Researcher: The target is a Nif11 domain-containing protein: MQPTPMTQTDAAVFGRLIKPDHSDFSPTAAREILSLQFDDDDKARMHQLSLKAQEGTLTPDEQAEIESYRRAGYMLGVLWSKARLSLSRAGLGAANGHHT

The starting nanobody, numbered sequentially along its chain: QVQLQESGGGLVQAGGSLRLSCAASGTDFSRQSMGWYRQAPGKEREFVAAINSVGDTDYADSVKGRFTISRDNAKNTVYLQMNSLKPEDTAVYYCAVTKEEDYWPYLFDYWGQGTQVTVSS

In silico complex, binder last:
């Protein structure tokens, strides 16, 4: 069983695109990104898949479905991380508004 | 190898409180998501609560406002504070942890053995 939903190459490309260690989202963009979530149907499906994995009852199609959710979740998590960093820097900058 | 050990279950009167703990060993899981599921007799296991590596939480509707998940990364431990307990909260509670570094909480790979919680009327 593969331990990750993304290849090393995919993760590297996404990292170069997003630059999650840079705090350069505007506050508006960061807040919009933090509002992105899986809907209730996707959450329910992911719980079901987690339980089927625990039981050893996943089908090959369900294995592929898990990998799709892992990939999407990883991407969303990277975006959230950058968004939170950007808001933190904006809040610190706002608090010290006359500081360079 | 990852091992998860739940504790803190027991018998409590309706309206009471319990705090569950789950200690993980075999890896530092400070960058993984952790969660709690439960299974009542004769029912399927169901999601209760989850917390990601940066502290965001999610809860089943049936426990919102009554249960609080938290984590202590220095102790590799996740907690579930359960307040205002009801007889329908009676179940075996299972700790779960993701294998991968995930910022959101729903694809769990490692599971504990469970701890019994019984809420009497």
């Amino acid at each position: 069983m593969q331990p990750t939903p993304m290849t090393q190459t995919d993760a590297a490309v996404f990292g170069r695109l997003i630059k999650p260690d840079h705090s350069d989202f505007s506050p508006t963009a960061a807040r919009e990104i933090l509002s992105l979530q899986f809907d209730d149907d996707d959450k329910a499906r992911m719980h079901q898949l987690s339980l089927k994995a625990q039981e050893g009852t996943l089908t090959p199609d369900e294995q592929a479905e898990i990998e799709s959710y892992r990939r999407a979740g990883y991407m969303l998590g990277v975006l959230w991380s950058k968004a939170r960093l950007s808001l933190s820097r904006a809040g610190l900058g706002a608090a010290n508004g006359h500081h360079t | 190898q990852v091992q998860l050990q739940e504790s803190g279950g027991g018998l409590v009167q309706a309206g009471g409180s319990l705090r569950l703990s789950c200690a993980a060993s075999g890896t530092d899981f400070s960058r993984q998501s952790m969660g709690w599921y439960r299974q009542a007799p004769g029912k399927e296991r169901e999601f209760v609560a989850a917390i990601n590596s940066v502290g965001d939480t999610d809860y089943a509707d049936s426990v919102k406002g009554r249960f609080t998940i938290s984590r202590d990364n220095a102790k590799n431990t996740v907690y579930l504070q359960m307040n205002s307990l009801k007889p329908e909260d009676t179940a075996v509670y299972y700790c779960a942890v993701t294998k991968e570094e995930d910022y959101w909480p729903y694809l769990f790979d490692y599971w504990g053995q469970g701890t019994q919680v019984t809420v009497s009327s």

All structures and binding outcomes here are computed, not measured.

What happens with Y106F and F108W in the nanobody's CDR3? Tyr106 lies against the target's Lys43, Met46 and His47, and both old residues make backbone hydrogen bonds to its Ser50.

Modeller: Computed binding goes down, and the mutant has no reliable docked position. Either the lost hydroxyl or the larger ring could be responsible.

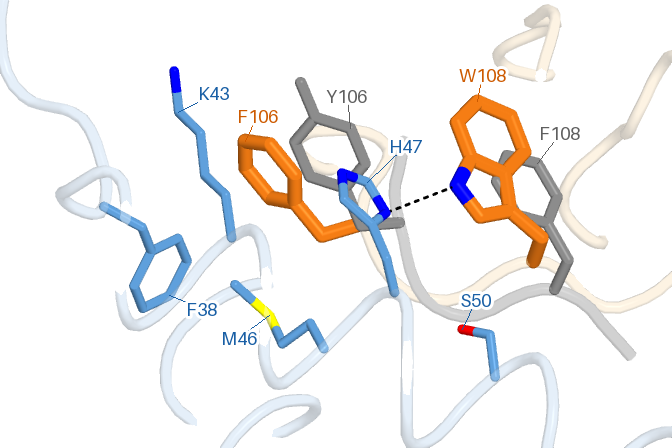
Y106F and F108W near target Lys43, Met46, His47 and Ser50, with old side chains gray, new ones orange and target residues blue. Dashes in these pictures mark polar contacts in a single prediction; only those that persist from model to model count as bonds in the text.

Researcher: What about L107Q with D109Y? Leu107 rests on the target's Met46, Tyr69 and Arg70, and Asp109 forms a salt bridge with that arginine.

Modeller: Predicted binding is much weaker, with no dependable pose. Making a hydrophobic contact polar while removing a charge pair plausibly costs too much.

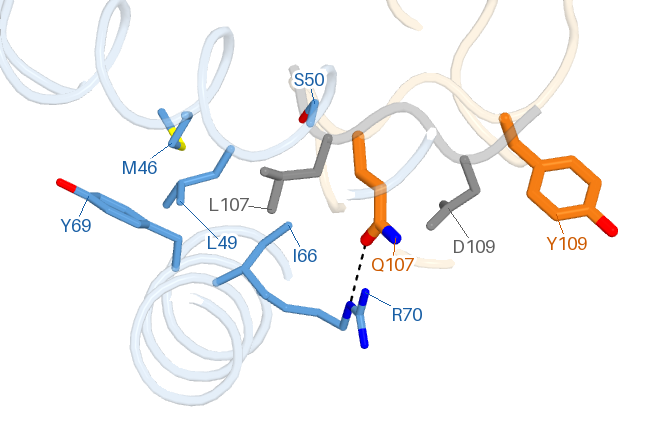
L107Q and D109Y near target Met46, Tyr69 and Arg70.

Researcher: And L107F, at that same leucine, with D56G? Asp56 in CDR2 pairs with the target's Arg84.

Modeller: This is predicted to weaken binding sharply, leaving placement uncertain. Phenylalanine stays hydrophobic but may fit poorly, though the missing aspartate could also matter.

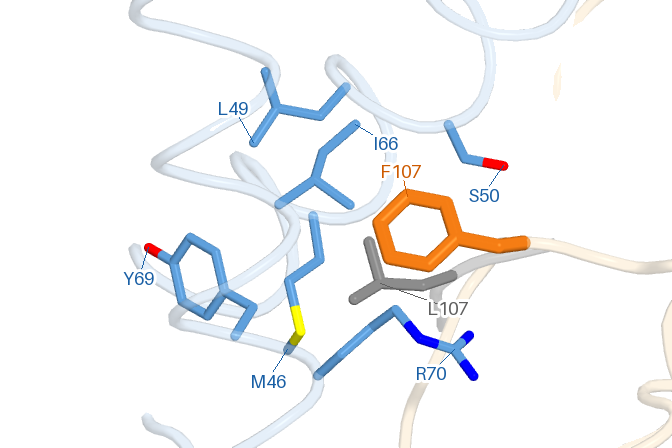
L107F near target Met46, Ile66, Tyr69 and Arg70.

Researcher: How does N52D with D109N fare? Asn52 grazes the target's Trp80, while Asp109 pairs with its Arg70.

Modeller: Computed binding drops, and no clear pose emerges. Asparagine keeps aspartate's shape without the charge that attracts arginine, but the new charge at 52 is another suspect.

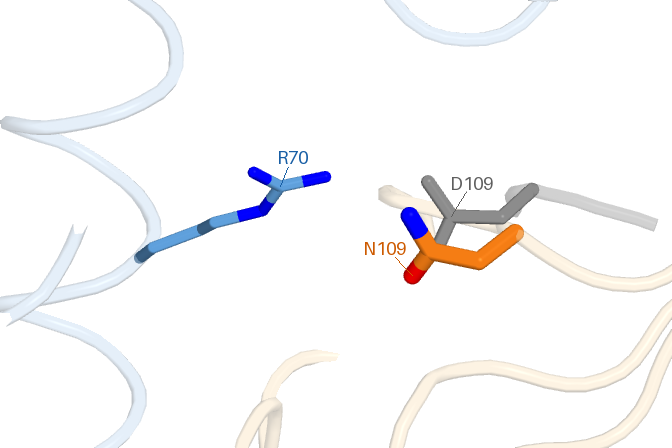
D109N beside target Arg70.

Researcher: Suppose Y106H accompanies D109Y, altering the contacts with the target's Lys43, Met46, His47 and Arg70?

Modeller: Predicted binding is weaker, and the docking is unresolved. Histidine offers less packing surface and tyrosine cannot form a salt bridge, so both may contribute.

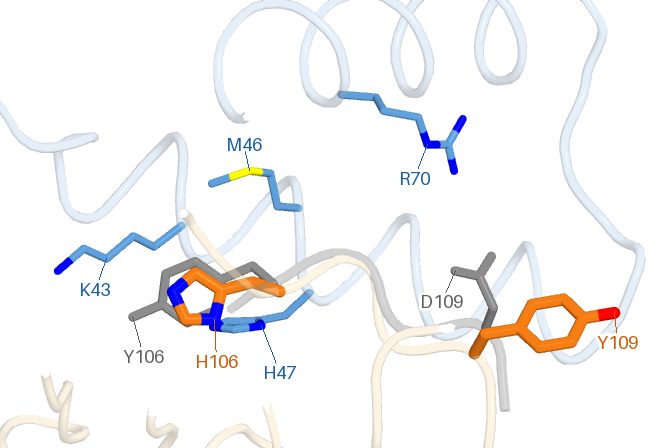
Y106H and D109Y near target Lys43, Met46, His47 and Arg70.

Researcher: What does D58W do alone? Asp58 makes a salt bridge to the target's Lys43.

Modeller: It is predicted to weaken binding. Without a trustworthy pose, I can only infer that a small polar residue suits this spot better than a bulky ring.

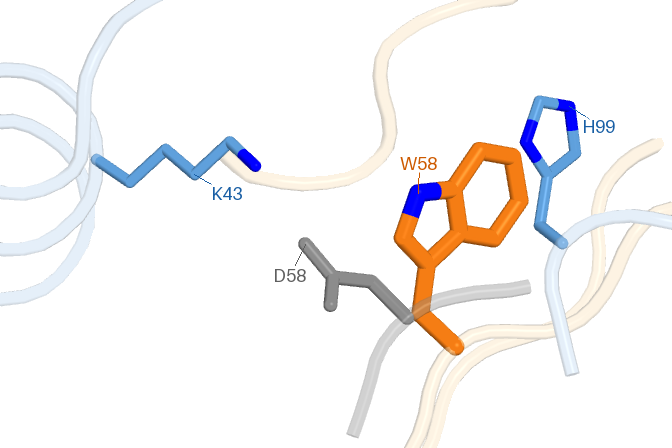
D58W with target Lys43 and His99.

Researcher: And D56G with D58S, replacing the partners of the target's Arg84 and Lys43?

Modeller: Computed binding falls, again without a settled pose. Losing both charge pairs may leave CDR2 with little grip.

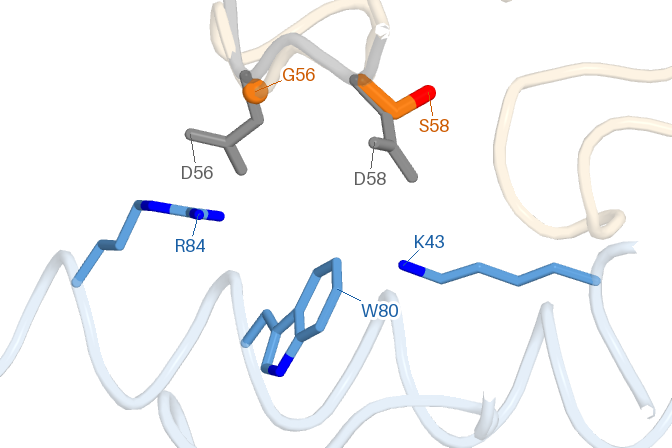
D56G and D58S overlaid on the earlier design's pose, near target Lys43, Trp80 and Arg84.

Researcher: What about Y106S alone, removing the ring that lies on the target's Lys43, Met46 and His47?

Modeller: Predicted binding is weaker. Ser106 keeps the backbone bond to the target's Ser50, but the packing disappears, the nanobody shifts and its Asp58 loses the salt bridge. The ring probably helps seat the binder.

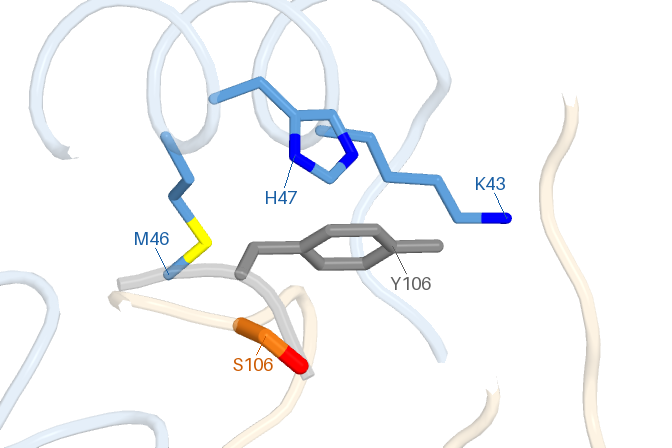
Y106S near target Lys43, Met46 and His47.

Researcher: And F108S? Phe108 bonds to the target's Ser50 through its backbone.

Modeller: Computed binding goes down steeply, and no convincing pose remains. That contact doesn't explain it, since serine has the same backbone. Perhaps the ring supports CDR3's shape.

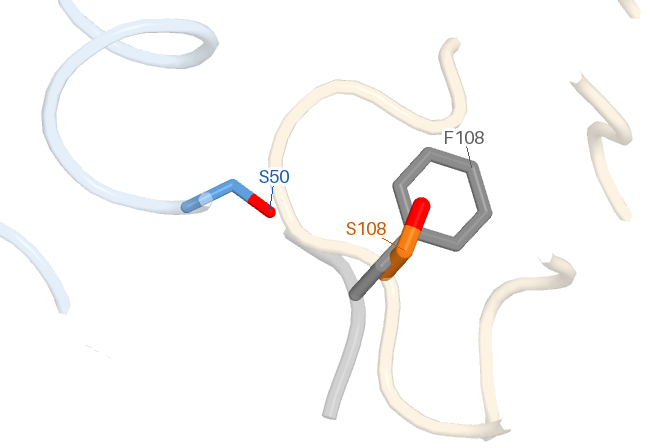
F108S beside target Ser50.

Researcher: How about Y103F with Y106N? Tyr103 sits on the target's Gly77, and Tyr106 on its Lys43, Met46 and His47.

Modeller: The pair is predicted to weaken binding, with placement in doubt. Losing the ring at 106 could suffice, as with serine, so Phe103's effect is unknown.

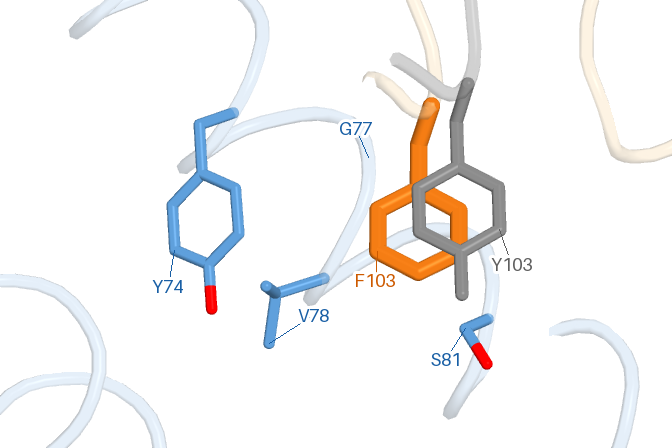
Y103F near target Tyr74, Gly77 and Ser81.

Researcher: What of W104T and F108H? Trp104 leans on the target's Phe38, and Phe108 has the backbone bond to its Ser50.

Modeller: Predicted binding is weaker. His108 keeps that bond, but Thr104 only brushes the target's Tyr69 and Gly73. The binder's Asp56 loses its salt bridge and its Asp58 nears the target's like-charged Asp40. Reduced hydrophobic packing and charge repulsion may both count.

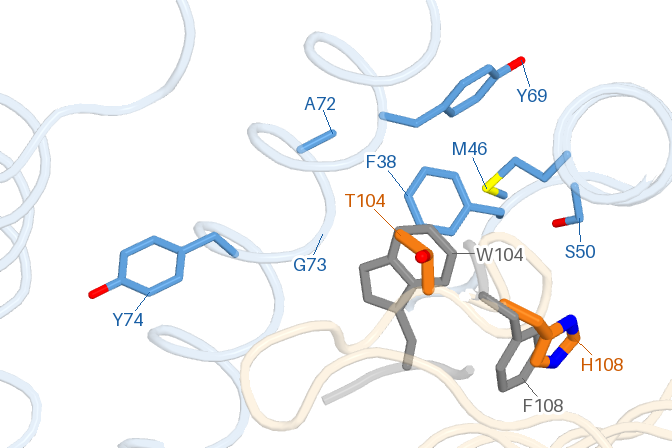
W104T and F108H near target Phe38, Ser50, Tyr69 and Gly73.

Researcher: And E100Q with D109T? Glu100 just reaches the target's Arg70, Asp109's partner.

Modeller: Computed binding goes down. Gln100 still skims the arginine, while Thr109 makes no lasting contact. This suggests Arg70 favors an acidic neighbor.

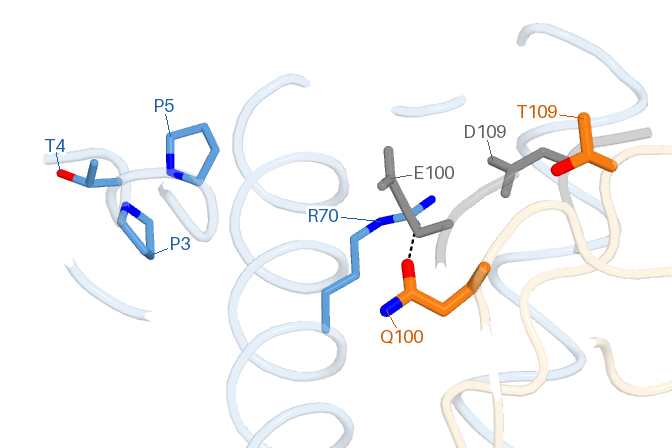
E100Q and D109T near target Arg70.

Researcher: What happens with W104P and P105V? Trp104 contacts the target's Phe38, while Pro105 has no steady partner.

Modeller: Computed binding goes up, so this mutant replaces the starting nanobody as the working design. Pro104 settles on the target's Gly73 and Leu76, and Val105 on its Phe38 and Met46. The binder's Val54 gains contact with target Trp80. Both CDR2 salt bridges go, though Asp58 now hydrogen-bonds to target His47. Moving the proline probably reshapes the loop for closer hydrophobic packing, but neither substitution can be credited alone.

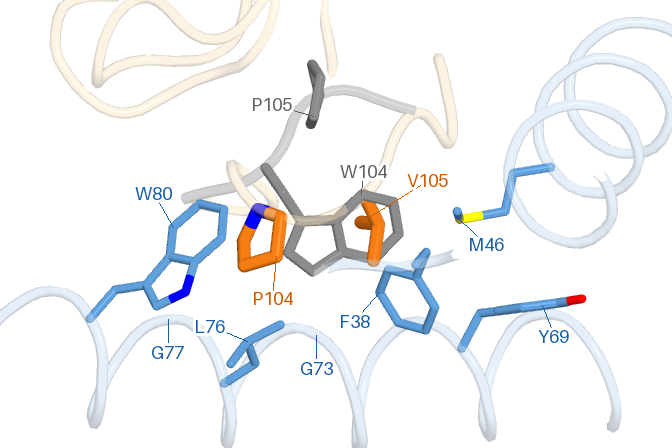
W104P and P105V near target Phe38, Met46, Gly73 and Leu76.

Researcher: From there, what about Y106M with L107Q? Tyr106 now covers the target's Lys43 and His47, and Leu107 its Met46 and Ile66.

Modeller: Predicted binding is far weaker, with no credible pose. The flat ring and nonpolar leucine probably both suit this patch, though their effects aren't separated.

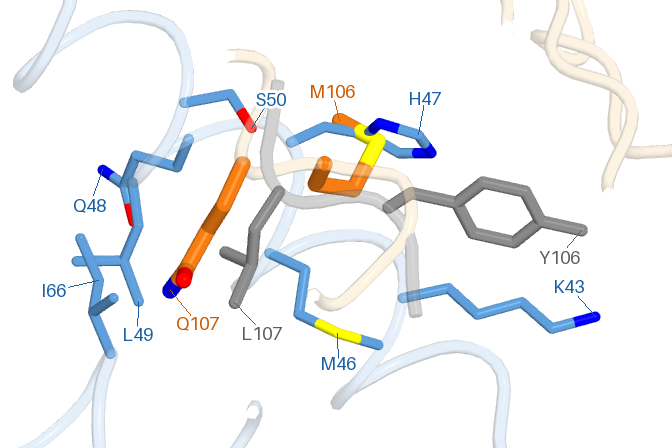
Y106M and L107Q overlaid on the earlier design's pose, near target Lys43, Met46, His47 and Ile66.

Researcher: And V54F with Y103G? Val54 touches the target's Trp80, and Tyr103 no longer has a steady contact.

Modeller: Together they are predicted to strengthen binding, and both join the working design. Phe54 spans the target's Trp80 and Arg84, while Gly103 lightly touches its Gly77 and Trp80. The binder's Glu100 gains a salt bridge to target Arg70. The new ring may add useful surface while glycine lets CDR3 sit closer.

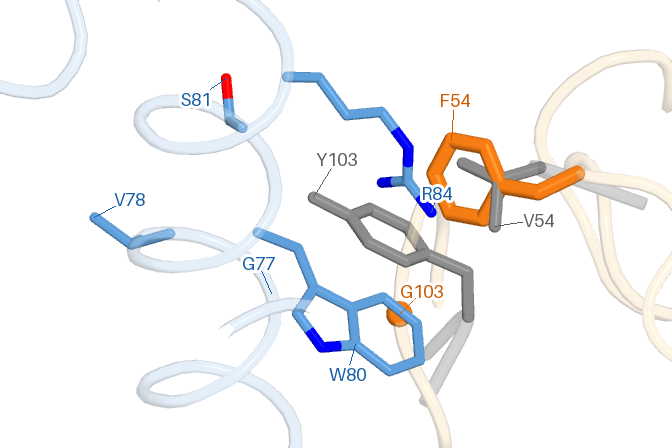
V54F and Y103G near target Gly77, Trp80 and Arg84.

Researcher: How do D56Y and V105N fare? Asp56 now lacks a stable partner, and Val105 rests on the target's Gly73.

Modeller: Computed binding falls sharply. Tyr56 reaches the target's Leu34 and Trp80, but Asn105 hardly meets its Met46. A polar amide on this nonpolar surface may cost more than any added packing returns.

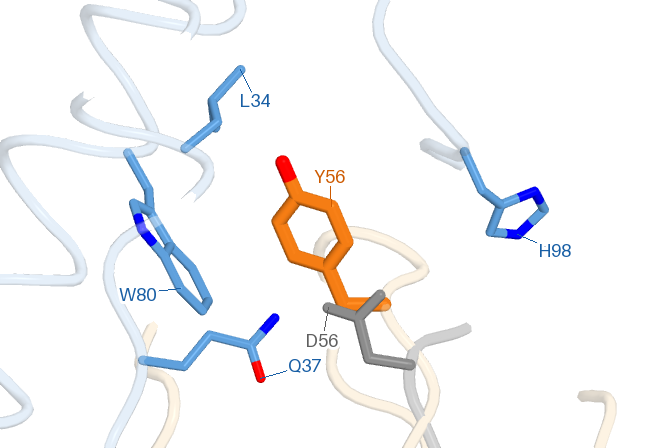
D56Y near target Leu34, Gln37 and Trp80.

Researcher: What about G103Y with F108H? Gly103 skirts the target's Gly77 and Trp80, and Phe108 now packs against its Ser50 as well as bonding to it.

Modeller: Predicted binding is much weaker. Tyr103 only grazes the target's Gly73 and Tyr74, and His108 keeps just the backbone bond. The binder also loses Glu100's salt bridge and Tyr37's hydrogen bond to target His47. Bulk at 103 or polarity at 108 may unsettle the loop.

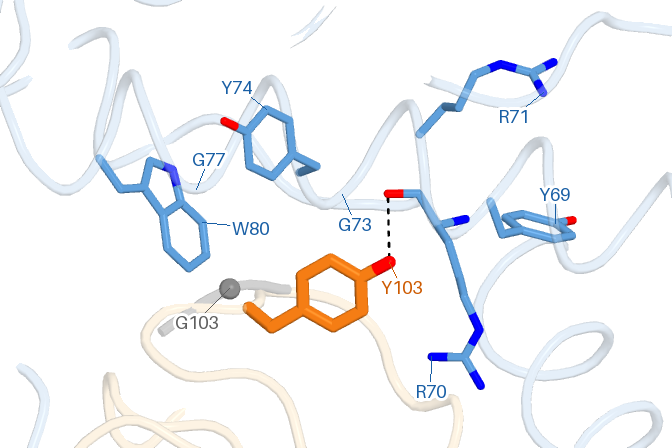
G103Y near target Gly73, Tyr74, Gly77 and Trp80.

Researcher: And G103A alone, at that glycine beside the target's Gly77 and Trp80?

Modeller: Computed binding goes up, and the working design keeps it. Ala103 nestles against the target's Gly73. The binder's Phe54, Tyr106 and Leu107 gain contacts with target Gly77, Met46 and Tyr69 respectively, though Pro104 leaves target Phe38. A methyl probably fills the shallow space over a helix glycine while stiffening the loop.

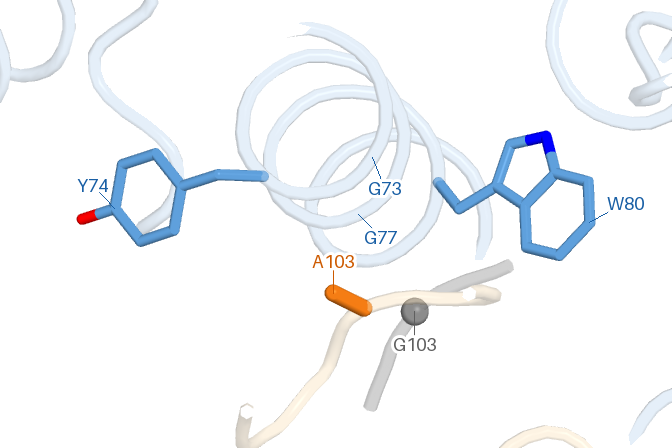
G103A near target Gly73, Gly77 and Trp80.

Researcher: Which design comes out best overall?

Modeller: That one, carrying V54F, Y103A, W104P and P105V. Its predicted binding is far stronger than the starting nanobody's, with a confidently modelled interface: QVQLQESGGGLVQAGGSLRLSCAASGTDFSRQSMGWYRQAPGKEREFVAAINSFGDTDYADSVKGRFTISRDNAKNTVYLQMNSLKPEDTAVYYCAVTKEEDAPVYLFDYWGQGTQVTVSS

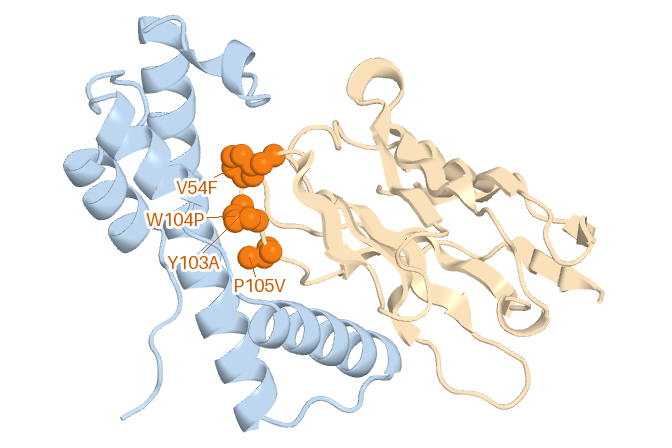
The final complex, target pale blue and binder pale orange, with side chains that differ from the start as orange spheres.

Researcher: So what does this target want?

Modeller: The predictions favor close, mostly nonpolar packing on its helices. Compact binder residues, Ala103, Pro104 and Val105, cover the target around Gly73 and Leu76, with aromatic Phe54 against its Trp80 and Arg84. Tyr106 lies over the target's Lys43, Met46 and His47, Leu107 reaches its Ile66 and Tyr69, and Phe108 holds its Ser50. Framework residues Tyr37, Arg45, Phe47 and Trp111 cover the target's stretch from His47 to Gln54.

They also favor a small polar residue at binder position 58 and an acid near the target's Arg70, finally supplied by Glu100. The original CDR2 salt bridges appear dispensable once the loop repacks. Avoid shrinking the binder's rings at 106 and 108 or adding bulk at 58. Polar residues at 105 or 107 and a large ring at 103 also look unfavorable, although that evidence comes only from paired substitutions.